Side chains and strand edges at a nanobody interface

An exposed protein backbone surrounded by charged side chains is already well served by water, so a binder has to repay the cost of displacing that water with hydrogen bonds and a close fit. That was the problem posed by this site on a bacterial polymerase beta nucleotidyltransferase domain-containing protein. However plausible they seem, the structures and binding effects described here were all computed, and none was measured.

Target sequence: MKLEYDKEKLNKLCAKNRISYLGVFGSQARNEADINSDIDLLVEFFETPSLLKHVGIEYEFSENLFGNRKVDLITKRSLNKYIAPYVAKDLITLYESK

Starting nanobody: EVQLVESGGGVVQPGGSLRLSCAASGFSYDNLGMYWYRQAAGIERELIASINYFGEAYYVDSVKGRFTISRDNSENTMYLQMNSLRAEDTGLYYCARNKATWIGNILTIDLEPGYWGQGTLVTVSS

In silico complex, binder last:
């Protein structure tokens, strides 16, 4: 499975939304029955957004970067202990603020 | 030019230890995970351990507690410490990394390993 995106657009969206870290990890941590091409992203923010803003950022990434593929932004705090090993397995960094 | 070079394989008795190394060079995007795969005779390659850019490790159950993966980002090198080796650990050990390529401003990342070393042989026999 390939992930393709404009690096400059990603950088701008991350800066706009005050993201300090963004990575992608495999869908193996999710139910195999969901074969739609969801994009699971590990995110850290400088400032935790509201739930409504969080969902809005997911739509913004989906629409502007990933061709309307569904995007799930998952914070490190919201990772449960059963999923965290799978993040360790295949996490790939997309963005890291200084 | 992208290269992955494994070393450290050899012949060892059951219960013994080996330390494998994988040197990576030529990558244009360095924020990738690194993987150890193993291939026994007549079996497909299987992932046995991986380590992400932050040093967080994953192990399959058959090696958990016996093998330790680590990486040195400053040397672009990954290691696999293998202890308490068993006959079933015999096989060809490959390091691997995700493939990432630039086309203009577009970065394309394969979420499965796309670069492979040539392998280093580990034989566990008495």
């Amino acid at each position: 499975m390939k992930l393709e995106y404009d690096k400059e657009k990603l950088n701008k969206l991350c800066a706009k939304n005050r993201i300090s870290y963004l990575g992608v990890f495999g869908s193996q941590a999710r139910n195999e029955a969901d074969i739609n091409s969801d994009i699971d992203l590990l995110v850290e923010f400088f400032e935790t957004p509201s739930l409504l803003k969080h969902v809005g950022i997911e739509y913004e990434f989906s629409e502007n970067l990933f061709g309307n593929r569904k995007v799930d932004l998952i914070t490190k705090r919201s990772l449960n202990k059963y999923i965290a090993p799978y993040v360790a397995k295949d996490l790939i960094t997309l963005y890291e603020s200084k | 030019e992208v290269q992955l070079v494994e070393s450290g394989g050899g012949v060892v008795q059951p219960g013994g230890s080996l330390r494998l190394s994988c040197a990576a060079s030529g990558f244009s995007y360095d924020n990738l995970g690194m993987y150890w795969y193993r291939q026994a005779a007549g079996i497909e390659r299987e992932l046995i351990a991986s380590i992400n850019y932050f040093g967080e490790a994953y192990y399959v159950d058959s090696v958990k507690g016996r093998f330790t993966i680590s990486r040195d980002n400053s040397e672009n090198t990954m290691y696999l410490q293998m202890n308490s080796l068993r006959a079933e650990d015999t096989g060809l050990y490959y390091c691997a990394r995700n493939k990432a390529t630039w086309i203009g401003n577009i970065l394309t990342i394969d979420l499965e390993p796309g670069y492979w070393g040539q392998g280093t042989l580990v034989t566990v026999s008495s």

Numbering is sequential along each chain and follows no antibody scheme. In the starting model, the binder's CDR3 loop ran alongside target residues Met1 to Lys7, pairing backbone with backbone. CDR1 and CDR2 mainly met a second stretch of the target, from Ala88 to Thr93. Each design was made from, and compared with, the best one so far, called the working design.

With Tyr35→Ile included in CDR1, the binder was predicted to fall far short of the starting design. The tyrosine had only grazed target Lys89 and Asp90, yet with isoleucine no reliable bound arrangement emerged. Such light contacts did not explain the loss, though the ring may have supported the binder's own structure. Tyr35 stayed.

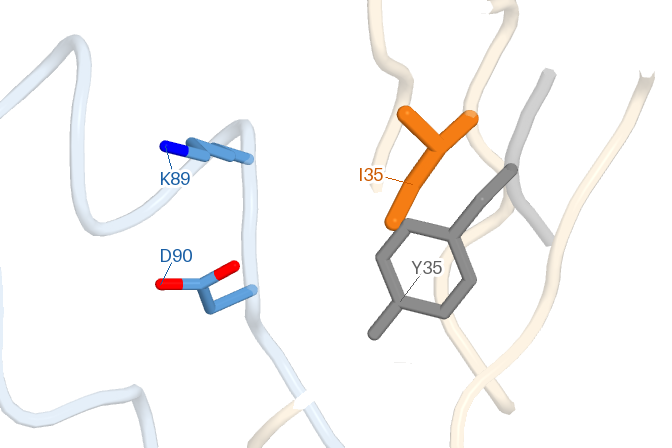
Tyr35→Ile beside target Lys89 and Asp90, with the old side chain gray, the new one orange and target residues blue. Each close-up shows one of several predicted models, with close polar atoms joined by dashes; only those that persist from model to model count as bonds in the text.

Leu107→Ile, applied to CDR3, yielded a tighter predicted binder. Both residues made a main-chain hydrogen bond with target Tyr5 and rested against it, but isoleucine also reached target Lys7. Meanwhile binder Trp102 lost touch with that lysine, and binder Ile106 with the tyrosine. Side chains branched at the beta carbon favor an extended backbone, which may have suited this strand pairing. This became the working design.

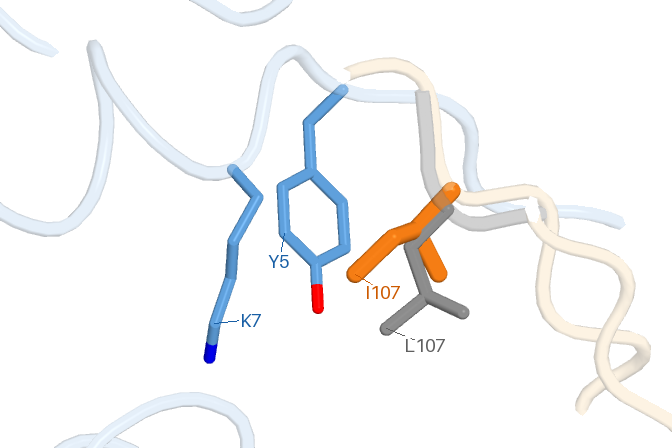
Leu107→Ile with target Tyr5 and Lys7.

Introducing Glu56→Tyr in CDR2 and Asn105→Tyr in CDR3 sharply lowered predicted binding. Glu56 had lain just within reach of target Lys76, its salt-bridge partner in the starting model, whereas Tyr56 leaned on target Leu91. Tyr105 preserved the backbone bond to target Lys7 and touched target Glu8. Losing a complementary charge or adding bulk could have been costly, but the swaps were not tested apart. Neither was kept.

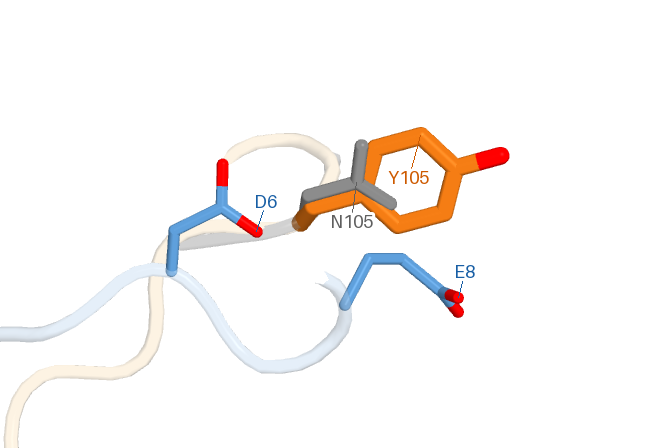
Asn105→Tyr with target Asp6 and Glu8.

Under Asn52→Phe in CDR2, modelled binding was worse. The ring pressed against target Leu91, which asparagine had merely brushed, and binder Leu111 gained contact with target Gly26 and Ile92. However, binder Phe54 came away from target Tyr21, suggesting that the added ring disturbed its own loop. Asn52 was retained.

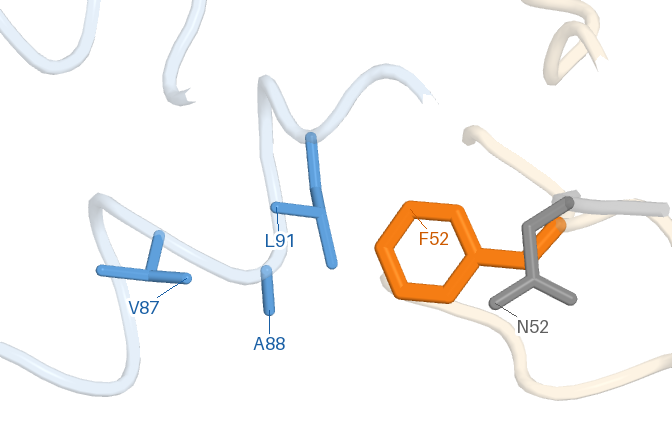
Asn52→Phe with target Val87, Ala88 and Leu91.

The prediction for Asp110→Glu in CDR3 was essentially unchanged binding. Aspartate had skimmed target Met1 and Lys2, and the longer glutamate lay against Lys2. Both offered a negative charge near the lysine, so the extra reach apparently added little. The working design stood.

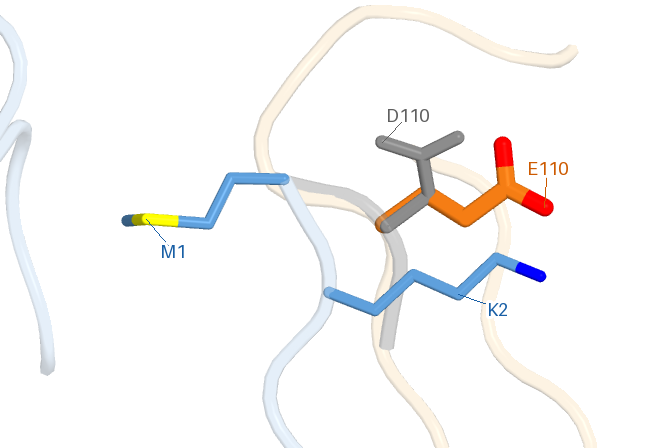
Asp110→Glu with target Met1 and Lys2.

Ile106→Val in CDR3 was flagged as having little expected effect on affinity. Isoleucine had contacted target Glu4 and Asp6, while the shorter valine reached only Glu4. Elsewhere, binder Asn52 settled against target Leu91 and binder Ile107 lost target Lys7. A methyl group lying among acidic side chains probably earned little from burial. The swap was not carried forward.

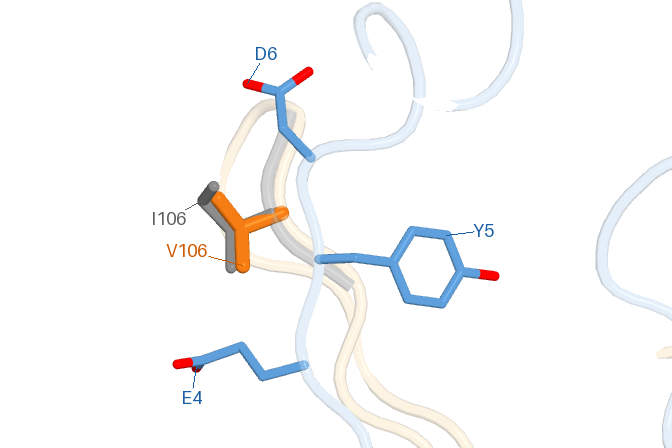
Ile106→Val with target Glu4, Tyr5 and Asp6.

With Ile107→Asn and Ile109→Lys both included in CDR3, the binder was expected to underperform the working design by a wide margin. The isoleucines had formed backbone bonds with target Tyr5 and Leu3, respectively, and between them covered target Tyr5, Lys7 and Ile92. The variant could not be placed on the target with confidence. Burying an amide and a charge against largely nonpolar surface was a likely penalty, though its division between the swaps was unknown. Both isoleucines stayed.

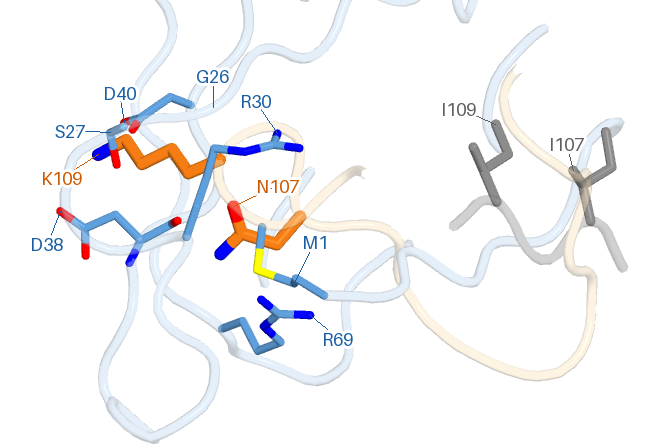
Ile107→Asn and Ile109→Lys, with the variant laid onto the earlier design's pose and target Met1, Gly26, Ser27, Arg30, Asp38, Asp40 and Arg69 drawn.

Tyr58→Phe in CDR2 and Ile106→Leu in CDR3, applied together, yielded a predicted binder about equal to the working design. Phenylalanine lay against target Ala88 and Lys89 just as tyrosine had, suggesting that the hydroxyl was dispensable. At binder position 106, leucine traded contact with target Glu4 and Asp6 for Tyr5. Neither swap was adopted.

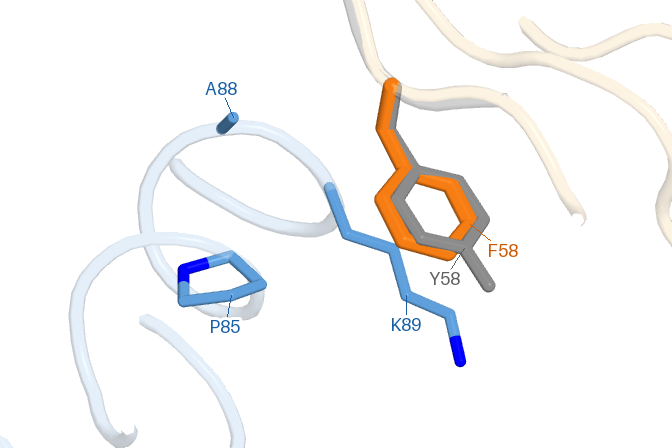
Tyr58→Phe with target Pro85, Ala88 and Lys89, the old binder laid onto the new pose.

Introducing Gly33→Val in CDR1 raised predicted binding. Glycine had made no lasting contact, whereas valine nestled against target Asp90 and Leu91. Binder Asn52 also gained a hydrogen bond to the backbone of target Ala88, although binder Tyr58 lost its contact with that alanine. Valine probably filled empty space and may also have steadied a flexible stretch of backbone. This became the working design.

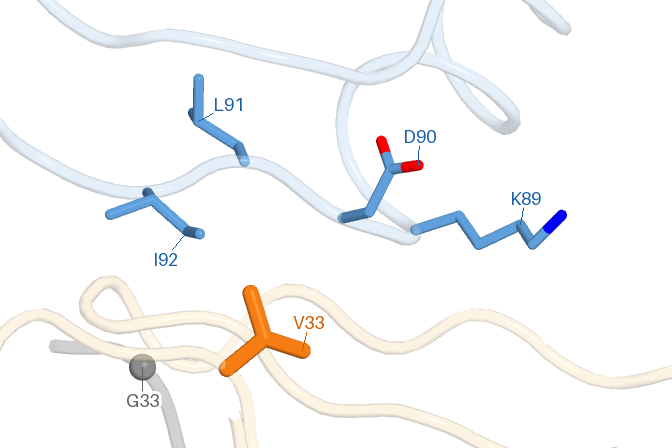
Gly33→Val with target Lys89, Asp90, Leu91 and Ile92.

Under Asn52→Asp, computed binding was worse. The hydrogen bond to the backbone of target Ala88 disappeared, leaving aspartate in faint contact with target Thr93. Binder Val33 lost target Asp90 and Leu91, and binder Asn31 no longer rested against target Thr93. An asparagine side chain can donate a hydrogen bond to a backbone carbonyl and a charged aspartate cannot, which plausibly loosened the whole patch. The swap was dropped.

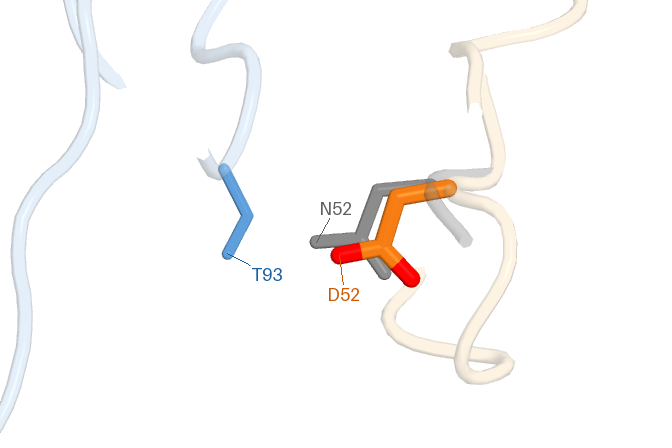
Asn52→Asp with target Thr93, the old binder laid onto the new pose.

The prediction for Asn31→Gly in CDR1 together with Phe54→Ile in CDR2 was stronger binding. Glycine gave up side-chain contact with target Thr93 but kept the backbone bond, and isoleucine took over the ring's place against target Tyr21. The gains appeared nearby: binder Val33 reached target Ile92, binder Tyr35 hydrogen-bonded to target Asp90, and binder Tyr53 met target Thr93. Smaller side chains may have let the loops seat more closely, though neither swap could be credited alone. Both entered the working design.

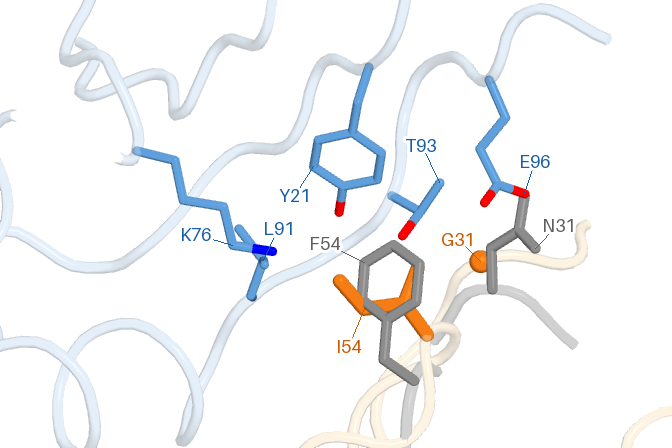
Asn31→Gly and Phe54→Ile with target Tyr21, Lys76, Leu91, Thr93 and Glu96.

Ser28→Thr in CDR1 registered as roughly neutral for predicted affinity. Neither residue held a steady contact with the target, which fitted the lack of effect. Binder Val33 lost target Ile92 at no evident cost. Ser28 remained.

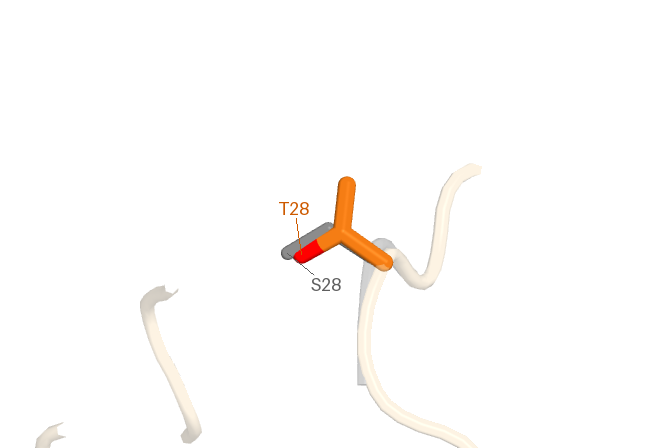
Ser28→Thr, with no target residue close enough to be drawn.

With Tyr29→Thr in CDR1 and Tyr58→Lys in CDR2 included, the binder was predicted to trail far behind the working design. Tyr29 had hydrogen-bonded to target Tyr5 and the backbone of Thr93, bridging the two stretches of the site, and threonine reached neither. Lys58 replaced the ring's contacts with target Pro85, Tyr86 and Lys89 by hydrogen bonds to the backbone of Val87 and Lys89. Binder Leu47 and Ser50 lost their hold on target Lys89, as did binder Val33 on target Leu91. A new hydrogen bond from binder Asn105 to target Glu8 and contact between binder Ile106 and target Tyr5 evidently did not compensate. Either swap could have driven the loss, and both were discarded.

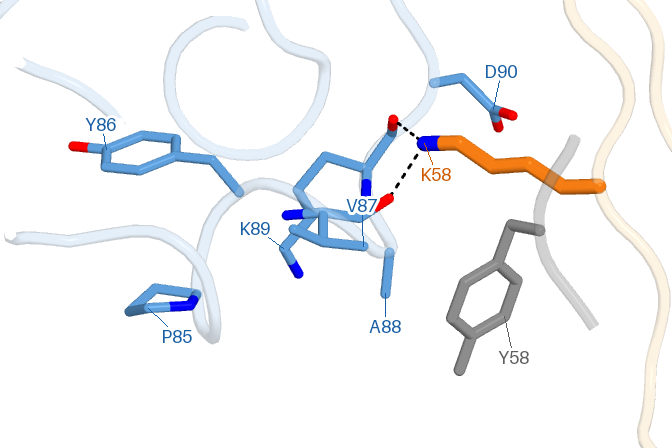
Tyr58→Lys with target Pro85, Tyr86, Val87, Ala88, Lys89 and Asp90.

Ile109→Trp, applied to CDR3, yielded a much looser predicted binder. Tryptophan kept the backbone bond with target Leu3 and the contact with Ile92, and spread onto target Leu3, Tyr5 and Leu94. However, the hydrogen bonds from binder Tyr29 to target Tyr5 and from binder Tyr35 to target Asp90 vanished, along with binder Val33's contact with target Ile92. The large indole may have acted as a wedge, gaining surface for itself while displacing CDR1. Ile109 was retained.

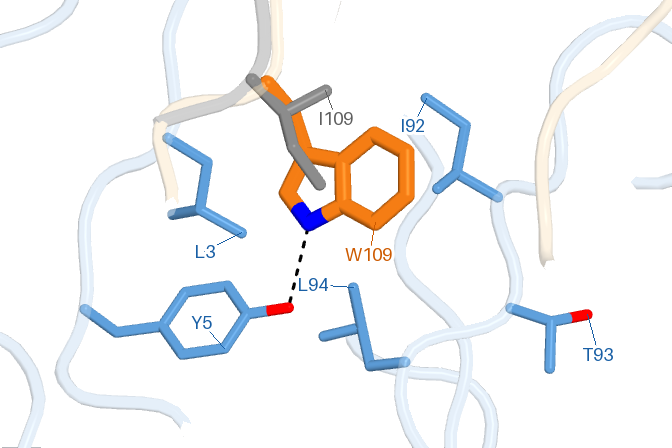
Ile109→Trp with target Leu3, Tyr5, Ile92, Thr93 and Leu94.

Introducing Trp102→Thr in CDR3 left predicted binding about intact. Tryptophan had lain against target Lys7, and threonine found no stable partner. Contact with a flexible lysine, which binder Ile107 also touched, was apparently worth little. The working design did not change.

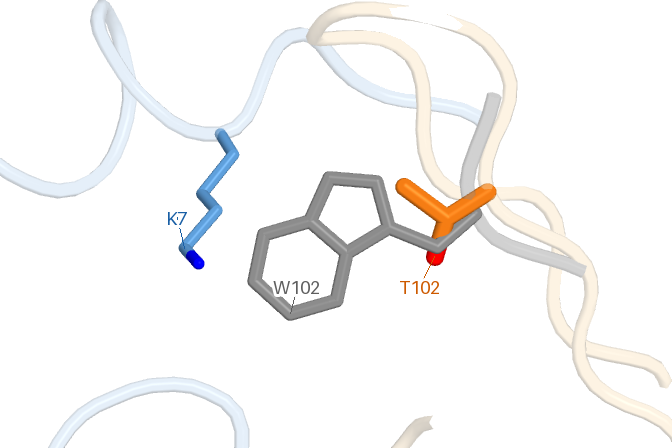
Trp102→Thr with target Lys7.

Under Tyr58→Trp, modelled binding was largely unaffected. The indole kept the contacts with target Pro85 and Lys89 but not Tyr86. As with phenylalanine earlier, an aromatic face against the lysine's hydrocarbon stem seemed sufficient. Tyr58 stayed.

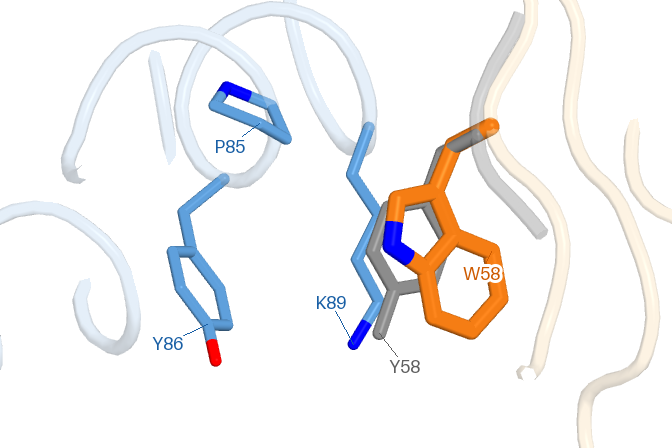
Tyr58→Trp with target Pro85, Tyr86 and Lys89.

The best design overall carried Asn31→Gly, Gly33→Val, Phe54→Ile and Leu107→Ile. It was predicted to bind far better than the start, and its interface was modelled with confidence.

Final nanobody: EVQLVESGGGVVQPGGSLRLSCAASGFSYDGLVMYWYRQAAGIERELIASINYIGEAYYVDSVKGRFTISRDNSENTMYLQMNSLRAEDTGLYYCARNKATWIGNIITIDLEPGYWGQGTLVTVSS

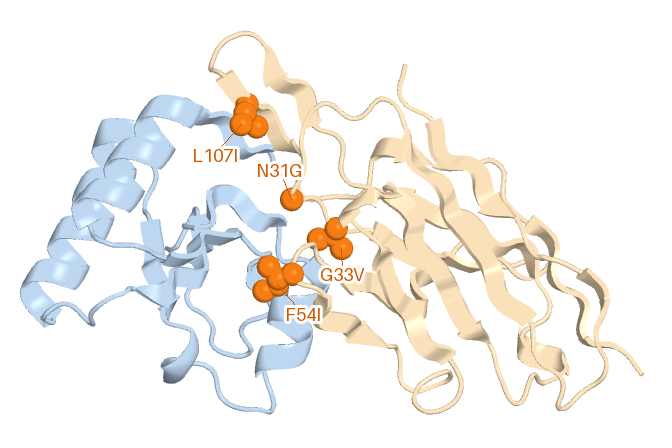
The whole final complex, with the target pale blue, the binder pale orange and the side chains that differ from the start as orange spheres.

Taken together, the predictions favored a binder whose CDR3 paired with the target's backbone through positions 105, 107, 109 and 111. The preferred side chains along it were aliphatic: isoleucine over leucine at 107, isoleucine over tryptophan at 109, and the unvaried Leu111 against target Met1 and Val24. Facing target Ala88 to Thr93, the models favored a small hydrophobic valine at binder position 33, tyrosine at 35, a neutral hydrogen-bond donor at 52, and Gly31 combined with Ile54. The bridging Tyr29, the acidic Glu56 near target Lys76 and an aromatic ring at 58 also looked worth keeping in the binder, although each was removed only in a paired swap.

Binder positions 28, 102, 106 and 110 tolerated the swaps tried. The changes to avoid, on these predictions, were isoleucine at 35, a ring or negative charge at 52, polar residues at 107 and 109 together, tyrosines at 56 and 105 together, and bulk at 109 that added local contact at the expense of the neighboring loop.